# Side-chain chemistry of a minibinder against a BON domain-containing protein

An arginine-rich surface poses a chemical problem: its charges need partners, yet water competes for them, and the hydrocarbon stems beneath them offer a quite different kind of contact. Such a site, a helix with neighboring loops, occurs on the target, a BON domain-containing protein from an Armatimonadota bacterium. Every structure and outcome here reflects a computed picture of the interface, not an experiment.

Target sequence: MAREENLRLVRRVRHEFARHPIDTNLMVVSANHGIVKIQGTIKRMRGHDIDVEATVHKIATNLRGKDGIRDVVIECMFR

Starting binder: PSPREEEEIREAVLALIGELLDVLDELIEAMYAAQERHGLDPDETEAAIERIQAKVFAKIKREDTTLDEYRALIAELRRMLAAVRGQ

The two are predicted to dock like this:
């Protein structure tokens, strides 16, 4: 996979996560051969009472099969 | 502000962030289209996109970014989008 393609996938994923009230400062996103990995830690944003894990899985579901993303693998911690 | 008013402010912030990211996505696509149309250097296009993205995320990352600051940034990106599309 070309470096430019991987950068576009990571950008697309980060933009989608940023739409939700979750703290992604410790999130790590990588892409290779259309497979996106979500690693690191994702936290609840202060002042929001949401289920972070459920939100992340919903985001992943919405991303799969779109814009060159073949799959999203969730390997992060939730806090 | 009351808990209800604080929630309304948070929802307004999330709505503006959504609009900001929509405009950013449109701008990035327009910049790639301009690169192809004019034969621009791909590395320079990527660097310009990264600078704009960094500016946007610096604002989103701050807890104290105001509604007016988001509105100003949205307006800035819309001006850039119009300029790129007019090339």
């Amino acid at each position: 996979m070309a470096r430019e393609e991987n950068l576009r996938l990571v950008r697309r994923v980060r933009h989608e996560f940023a739409r939700h009230p979750i703290d992604t400062n410790l999130m790590v996103v990588s892409a290779n051969h259309g497979i996106v990995k979500i690693q690191g830690t994702i936290k609840r944003m202060r002042g929001h009472d949401i289920d972070v894990e459920a939100t992340v899985h919903k985001i992943a579901t919405n991303l799969r099969g779109k814009d060159g993303i073949r799959d999203v693998v969730i390997e992060c911690m939730f806090r | 502000p009351s808990p209800r008013e604080e929630e309304e402010i948070r929802e307004a912030v999330l709505a503006l962030i959504g609009e900001l990211l929509d405009v950013l996505d449109e701008l990035i696509e327009a910049m790639y289209a301009a690169q192809e149309r004019h034969g621009l250097d791909p590395d320079e296009t990527e660097a310009a996109i990264e600078r704009i993205q960094a500016k946007v995320f610096a604002k989103i990352k701050r807890e104290d970014t105001t509604l007016d600051e988001y509105r100003a940034l949205i307006a800035e990106l819309r001006r850039m989008l119009a300029a790129v599309r007019g090339q």

The 87-residue binder faces the site with two helices. Each mutant is built from, and compared with, the best design so far, called the incumbent. Headings and swaps refer to binder residues.

## 1. Asp22 and Asp25

The first mutant has asparagine in place of Asp22 and serine in place of Asp25. Both aspartates form salt bridges with target Arg19, and Asp25 also hydrogen-bonds to target His15. Predicted binding is far weaker. No reliable pose emerges, plausibly because Arg19 loses its countercharges.

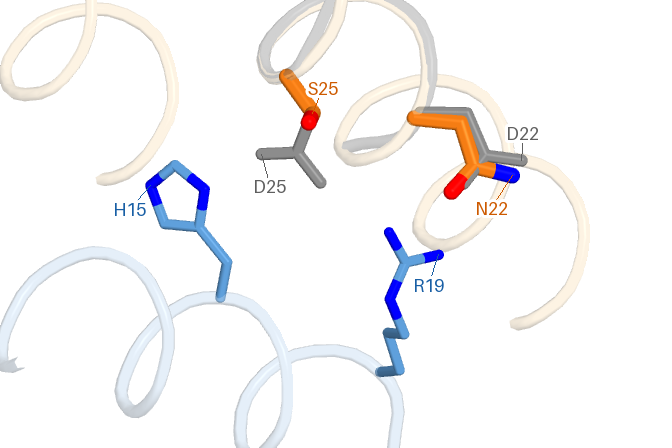
Asn22 and Ser25 overlaid on the earlier pose near target His15 and Arg19, with old side chains gray, new ones orange and target residues blue. Dashes in these pictures mark polar contacts in a single prediction; some don't hold up in repeat predictions, and the text doesn't count them.

## 2. Asp22 and Leu24

Glutamine in place of Asp22, the partner of target Arg19, accompanies histidine in place of Leu24, which rests against target His15. Predicted affinity decreases sharply. The placement becomes uncertain, and either the lost charge or the more polar packing surface could be responsible.

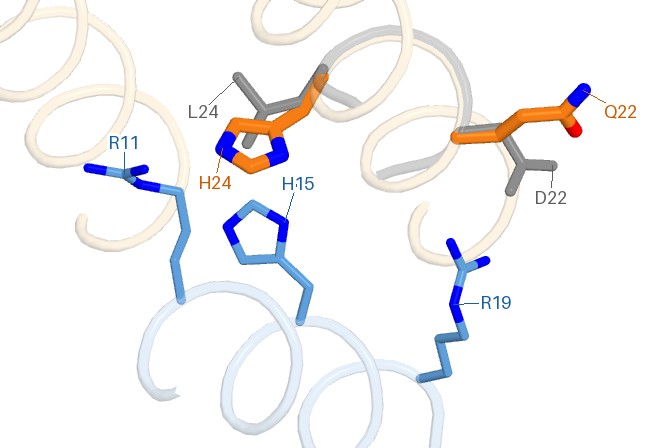
Gln22 and His24 overlaid on the earlier pose near target Arg11, His15 and Arg19.

## 3. Tyr32 and Glu50

This mutant carries phenylalanine in place of Tyr32 and tyrosine in place of Glu50. Tyr32 hydrogen-bonds to target Arg8 and Arg11, while Glu50 pairs with that same Arg11. It is predicted to bind much worse. No dependable complex forms, perhaps because Arg11 loses a hydroxyl and a carboxylate together.

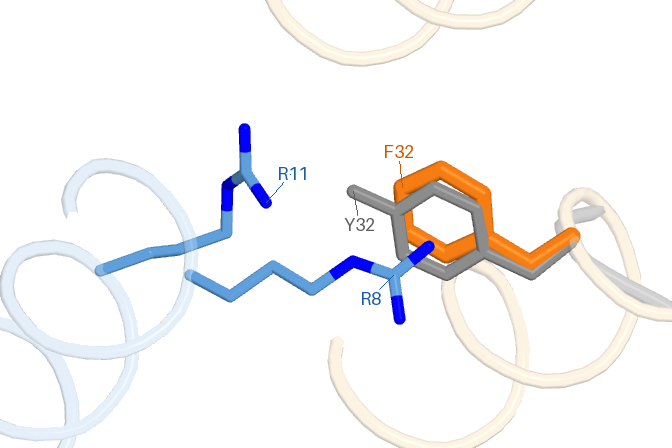
Phe32 overlaid on the earlier pose beside target Arg8 and Arg11.

## 4. Tyr32 and Gln35

Leucine in place of Tyr32 alters the contact with target Arg8 and Arg11; glutamate in place of Gln35 alters a residue with no steady partner. Predicted binding is again far weaker. The pose is unresolved, although the missing ring and hydroxyl seem the likelier cause.

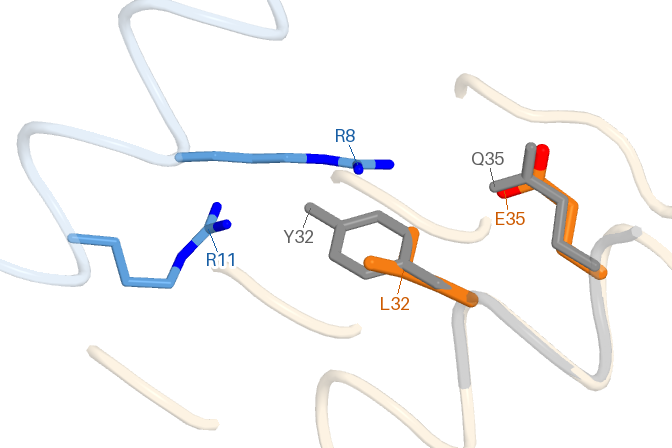
Leu32 and Glu35 overlaid on the earlier pose near target Arg8 and Arg11.

## 5. Ile17 and Ile49

The swaps are arginine in place of Ile17, which grazes target Ala18, and aspartate in place of Ile49, which lies against target Arg11. Predicted affinity increases, and this mutant becomes the incumbent. Arg17 reaches target Met45, while Asp49 keeps the Arg11 packing and adds a salt bridge; either may help. Binder Glu46, Phe57 and Lys61 gain contacts with target Arg3, Arg14 and Asn25 respectively, although Tyr32 releases its arginines.

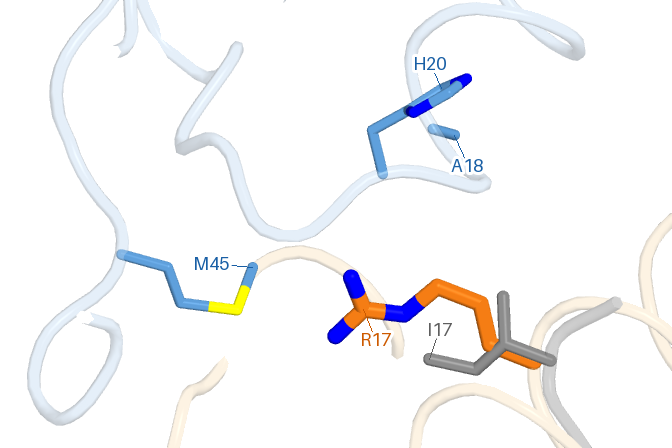
Arginine in place of Ile17, with target Ala18, His20 and Met45.

## 6. Asp25 and Phe57

Leucine in place of Asp25, partner to target His15 and Arg19, comes with tyrosine in place of Phe57, which covers target Arg14, His15 and Ala18. The mutant is predicted to bind far worse. It has no trustworthy pose; leucine cannot supply aspartate's polar bonds, and the added hydroxyl may also fit poorly.

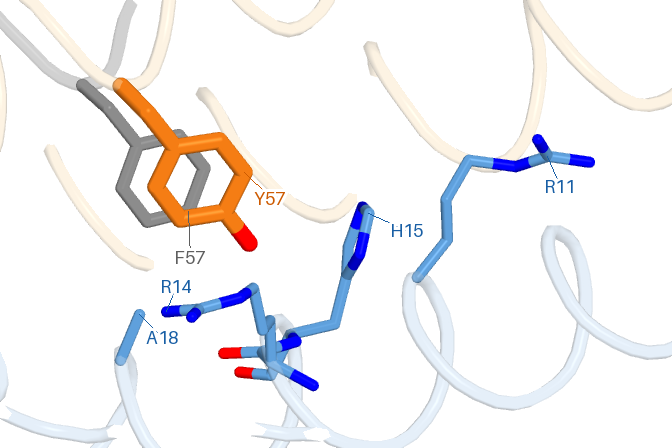
Tyrosine in place of Phe57, with target Arg11, Arg14, His15 and Ala18.

## 7. Leu14 and Arg17

Here isoleucine stands in place of Leu14, which touches target Pro21 and His48, and glutamate in place of Arg17, which touches target Met45. Predicted binding is essentially unchanged, so the incumbent stays. Neither new residue holds a steady contact, and the pose shifts: binder Arg10 leaves target Gly47 and His48, while Leu24 and Asp25 engage target Arg11. These gains may offset the losses.

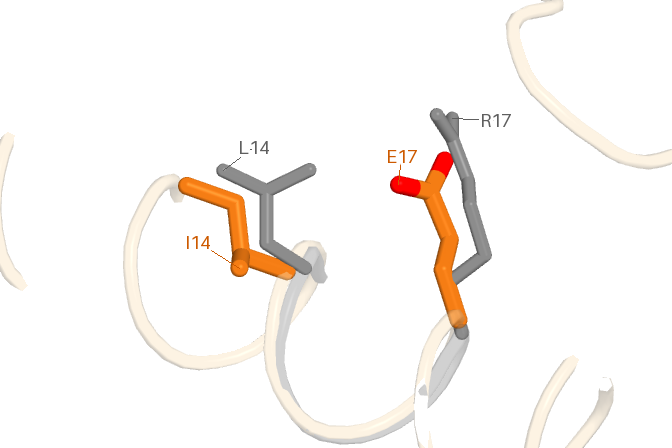
Ile14 and Glu17, with the old binder overlaid on the new pose and no target residue near enough to draw.

## 8. Asp22 and Phe57

Glutamate in place of Asp22 lengthens the partner of target Arg19, and alanine in place of Phe57 removes the ring over target Arg14, His15 and Ala18. Predicted affinity falls steeply. No convincing pose remains. Since the charge survives, lost packing is the readier explanation, though the acid's length could matter too.

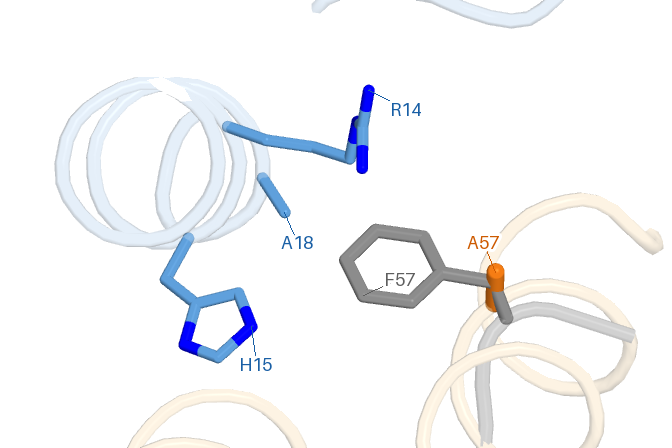
Ala57 overlaid on the earlier pose near target Arg14, His15 and Ala18.

## 9. Leu14 and Gln53

Methionine in place of Leu14, beside target Pro21 and His48, is combined with aspartate in place of Gln53, which hydrogen-bonds to target His15. Predicted binding is stronger, and both swaps enter the incumbent. Met14 nestles against target His20, Pro21 and Met45, probably aided by its flexible, unbranched chain. Asp53 retains the His15 bond and adds a salt bridge to target Arg14. Their separate contributions are unknown.

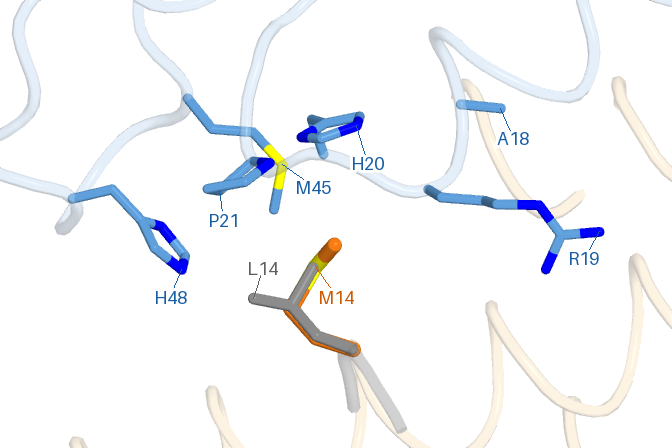
Methionine in place of Leu14, with nearby target residues including His20, Pro21, Met45 and His48.

## 10. Asp22 and Asp53

Serine in place of Asp22 and leucine in place of Asp53 change the partners of target Arg19 and of target Arg14 and His15, respectively. This mutant is predicted to bind much worse. Its position is indeterminate, consistent with the removal of negative charge opposite a strongly basic helix.

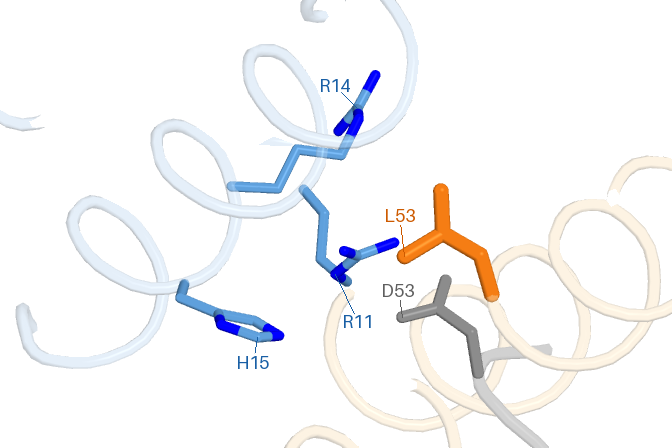
Leucine in place of Asp53, with target Arg11, Arg14 and His15.

## 11. Met14 and Asp25

Leucine goes in place of both Met14, which contacts target His20, Pro21 and Met45, and Asp25, which holds target His15 and Arg19. Predicted affinity decreases greatly. Leu14 resumes its contacts with target Pro21 and His48, while Leu25 finds no steady partner. Earlier incumbents tolerate Leu14, so suspicion falls mainly on the lost aspartate.

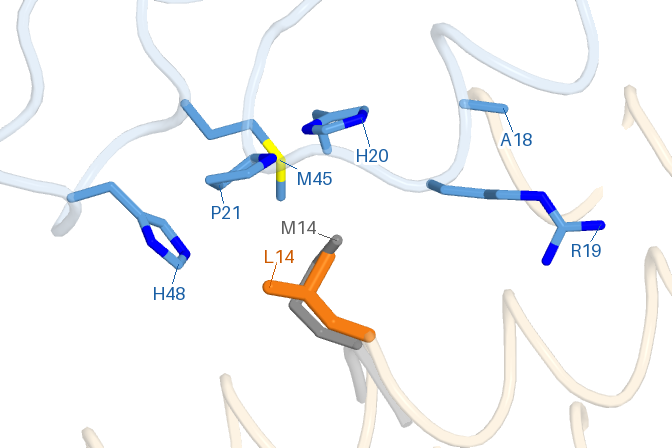
Leucine in place of Met14, with nearby target residues including His20, Pro21, Met45 and His48.

## 12. Arg10 and Asp53

The mutant has isoleucine in place of Arg10, which lies along target Gly47 and His48 and hydrogen-bonds to the glycine backbone. It also has glutamine in place of Asp53, partner to target Arg14 and His15. Predicted binding is weaker. Ile10 keeps the packing without the hydrogen bond, and Gln53 bonds to both partners without a salt bridge. Either loss could explain the decline.

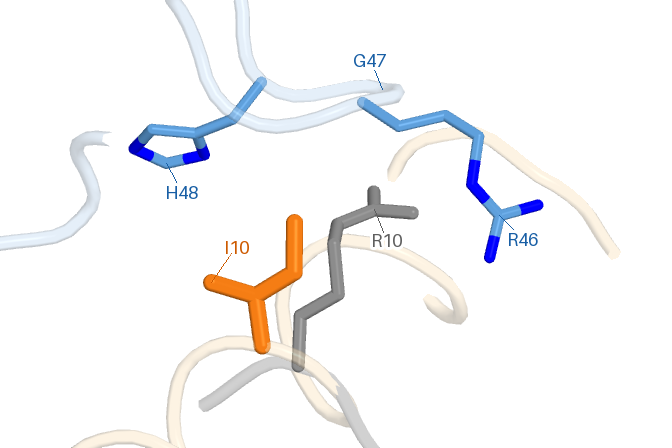
Isoleucine in place of Arg10, with target Arg46, Gly47 and His48.

## 13. Arg10 and Asp49

Histidine in place of Arg10, at target Gly47 and His48, is paired with arginine in place of Asp49, which bridges to target Arg11. Predicted affinity holds about level, and the incumbent remains. His10 preserves the packing but not the backbone bond. Arg49 sits near the like-charged Arg11 but pairs with target Glu4, which binder Tyr32 and Gln35 also reach, possibly in compensation.

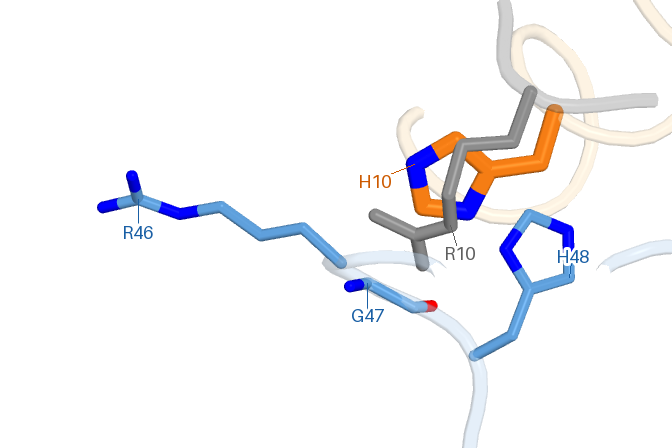
Histidine in place of Arg10, with target Arg46, Gly47 and His48.

## 14. Arg17 and Lys61

Phenylalanine in place of Arg17, against target Met45, joins arginine in place of Lys61, which touches target Asn25 and shares a backbone hydrogen bond with it. The pair is predicted to bind far worse. No credible pose results; the bulkier groups may fit badly, but the contacts do not establish why.

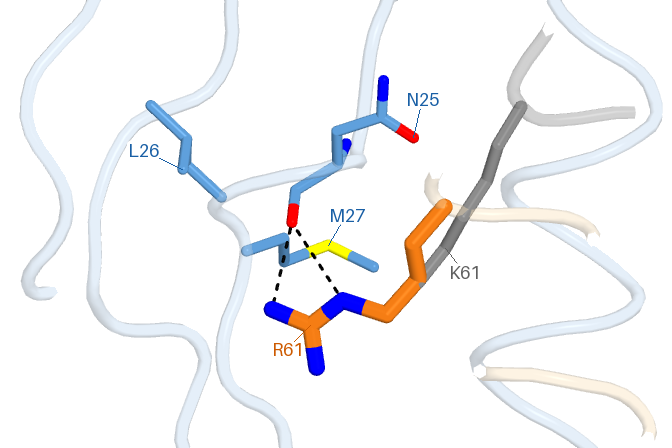
Arginine in place of Lys61, with target Asn25, Leu26 and Met27.

## 15. Asp25 and Phe57

Asparagine in place of Asp25 neutralizes the partner of target His15 and Arg19, while tyrosine in place of Phe57 modifies the ring on target Arg14, His15 and Ala18. Predicted binding is much weaker. Tyr57 keeps its packing and adds hydrogen bonds to the target backbone, but Asn25 merely brushes His15, and binder Met14 loses target Met45. The missing charge is a likely cause, though tyrosine may contribute.

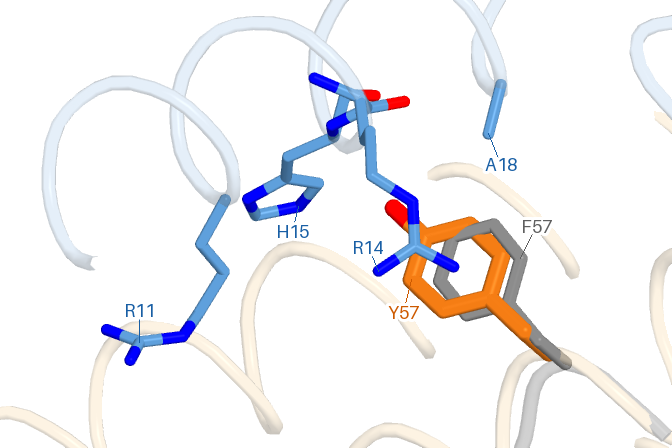
Tyrosine in place of Phe57, with target Arg11, Arg14, His15 and Ala18.

## 16. Arg17 and Phe57

This mutant has isoleucine in place of Arg17, which meets target Met45, and methionine in place of Phe57, which spans target Arg14, His15 and Ala18. Predicted affinity decreases. Ile17 only skims Ala18, and Met57 covers His15 alone. Binder Leu24 and Asp25 also lose His15, and Met14 loses Met45, suggesting a looser fit overall.

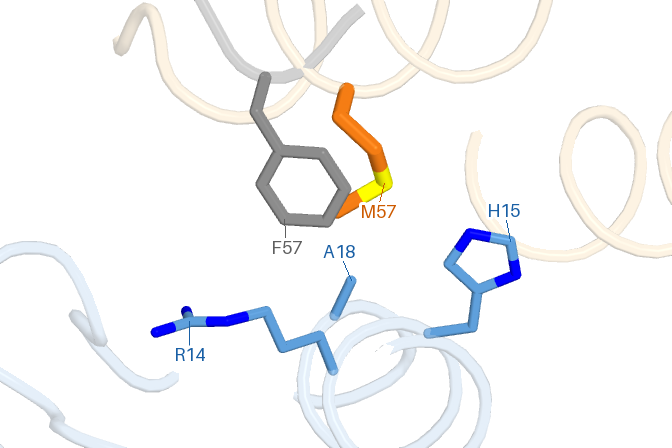
Methionine in place of Phe57, with target Arg14, His15 and Ala18.

## 17. Asp43 and Asp49

Proline in place of Asp43, which has no steady target contact, accompanies isoleucine in place of Asp49, which packs and pairs with target Arg11. The mutant is predicted to bind better and becomes the incumbent. Ile49 packs on Arg11 without the salt bridge, and binder Tyr32 recovers target Arg8 and Arg11, as in the starting design. Isoleucine may favor that arrangement, while Pro43, still without a partner, may steady the start of the second helix.

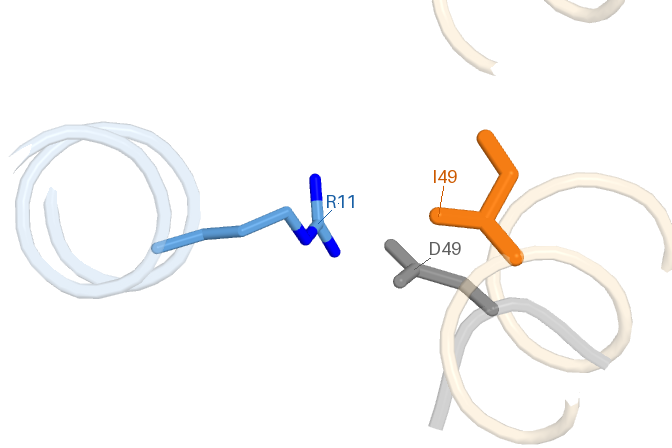
Isoleucine in place of Asp49, with target Arg11.

## 18. Asp22 and Phe57

Serine stands in place of Asp22, partner to target Arg19, and leucine in place of Phe57, over target Arg14, His15 and Ala18. Predicted binding is weaker. Ser22 offers Arg19 only a hydrogen bond, and Leu57 scarcely reaches His15 and Ala18. Binder Met14, Asp53 and Lys61 each lose an interaction, so the ring may help seat its neighbors.

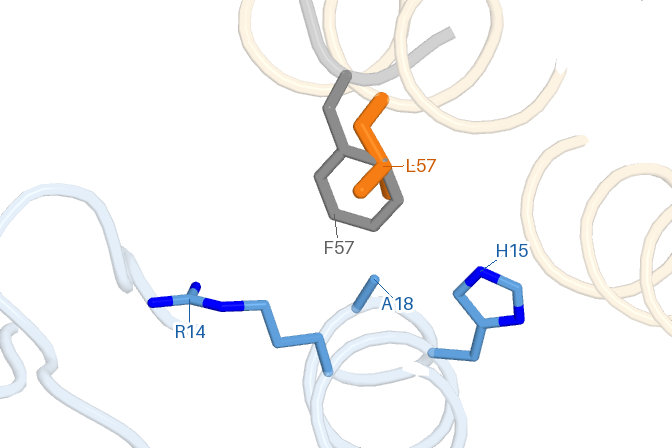
Leucine in place of Phe57, with target Arg14, His15 and Ala18.

## What the target asks of a binder

The best design is mutant 17: PSPREEEEIREAVMALRGELLDVLDELIEAMYAAQERHGLDPPETEAAIERIDAKVFAKIKREDTTLDEYRALIAELRRMLAAVRGQ

It differs from the start by Met14, Arg17, Pro43 and Asp53, has a confidently modelled interface, and is predicted to bind far better.

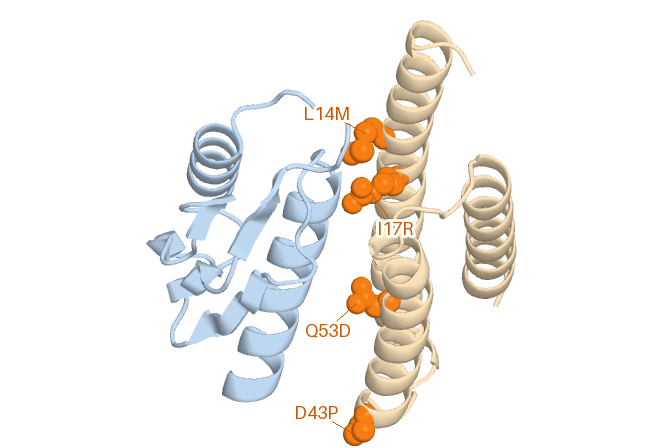
The final complex, with the target pale blue, the binder pale orange and side chains that differ from the start as orange spheres.

Because the swaps come in pairs, preferences at single positions remain inferences. The predictions favor short acids at binder positions 22, 25 and 53, facing target Arg19, His15 and Arg14, and phenylalanine at 57, flat against the target helix. Every mutant that removes one of these has lower predicted affinity.

Toward the target's loops, the favored binder residues are flexible Met14 and long Arg17, both reaching target Met45, with Lys61 at target Asn25. Binder Arg10 covers target Gly47 and His48, though histidine appears tolerable. At the other end, the predictions favor Tyr32 and nonpolar Ile49 around target Arg11, in the company of Pro43.

The changes to avoid are neutralizing the central acids, shrinking or hydroxylating the Phe57 ring, and stripping Tyr32 of its hydroxyl. Nor should every target arginine be assumed to need another acid, since the best predicted design gives up the Asp49 salt bridge.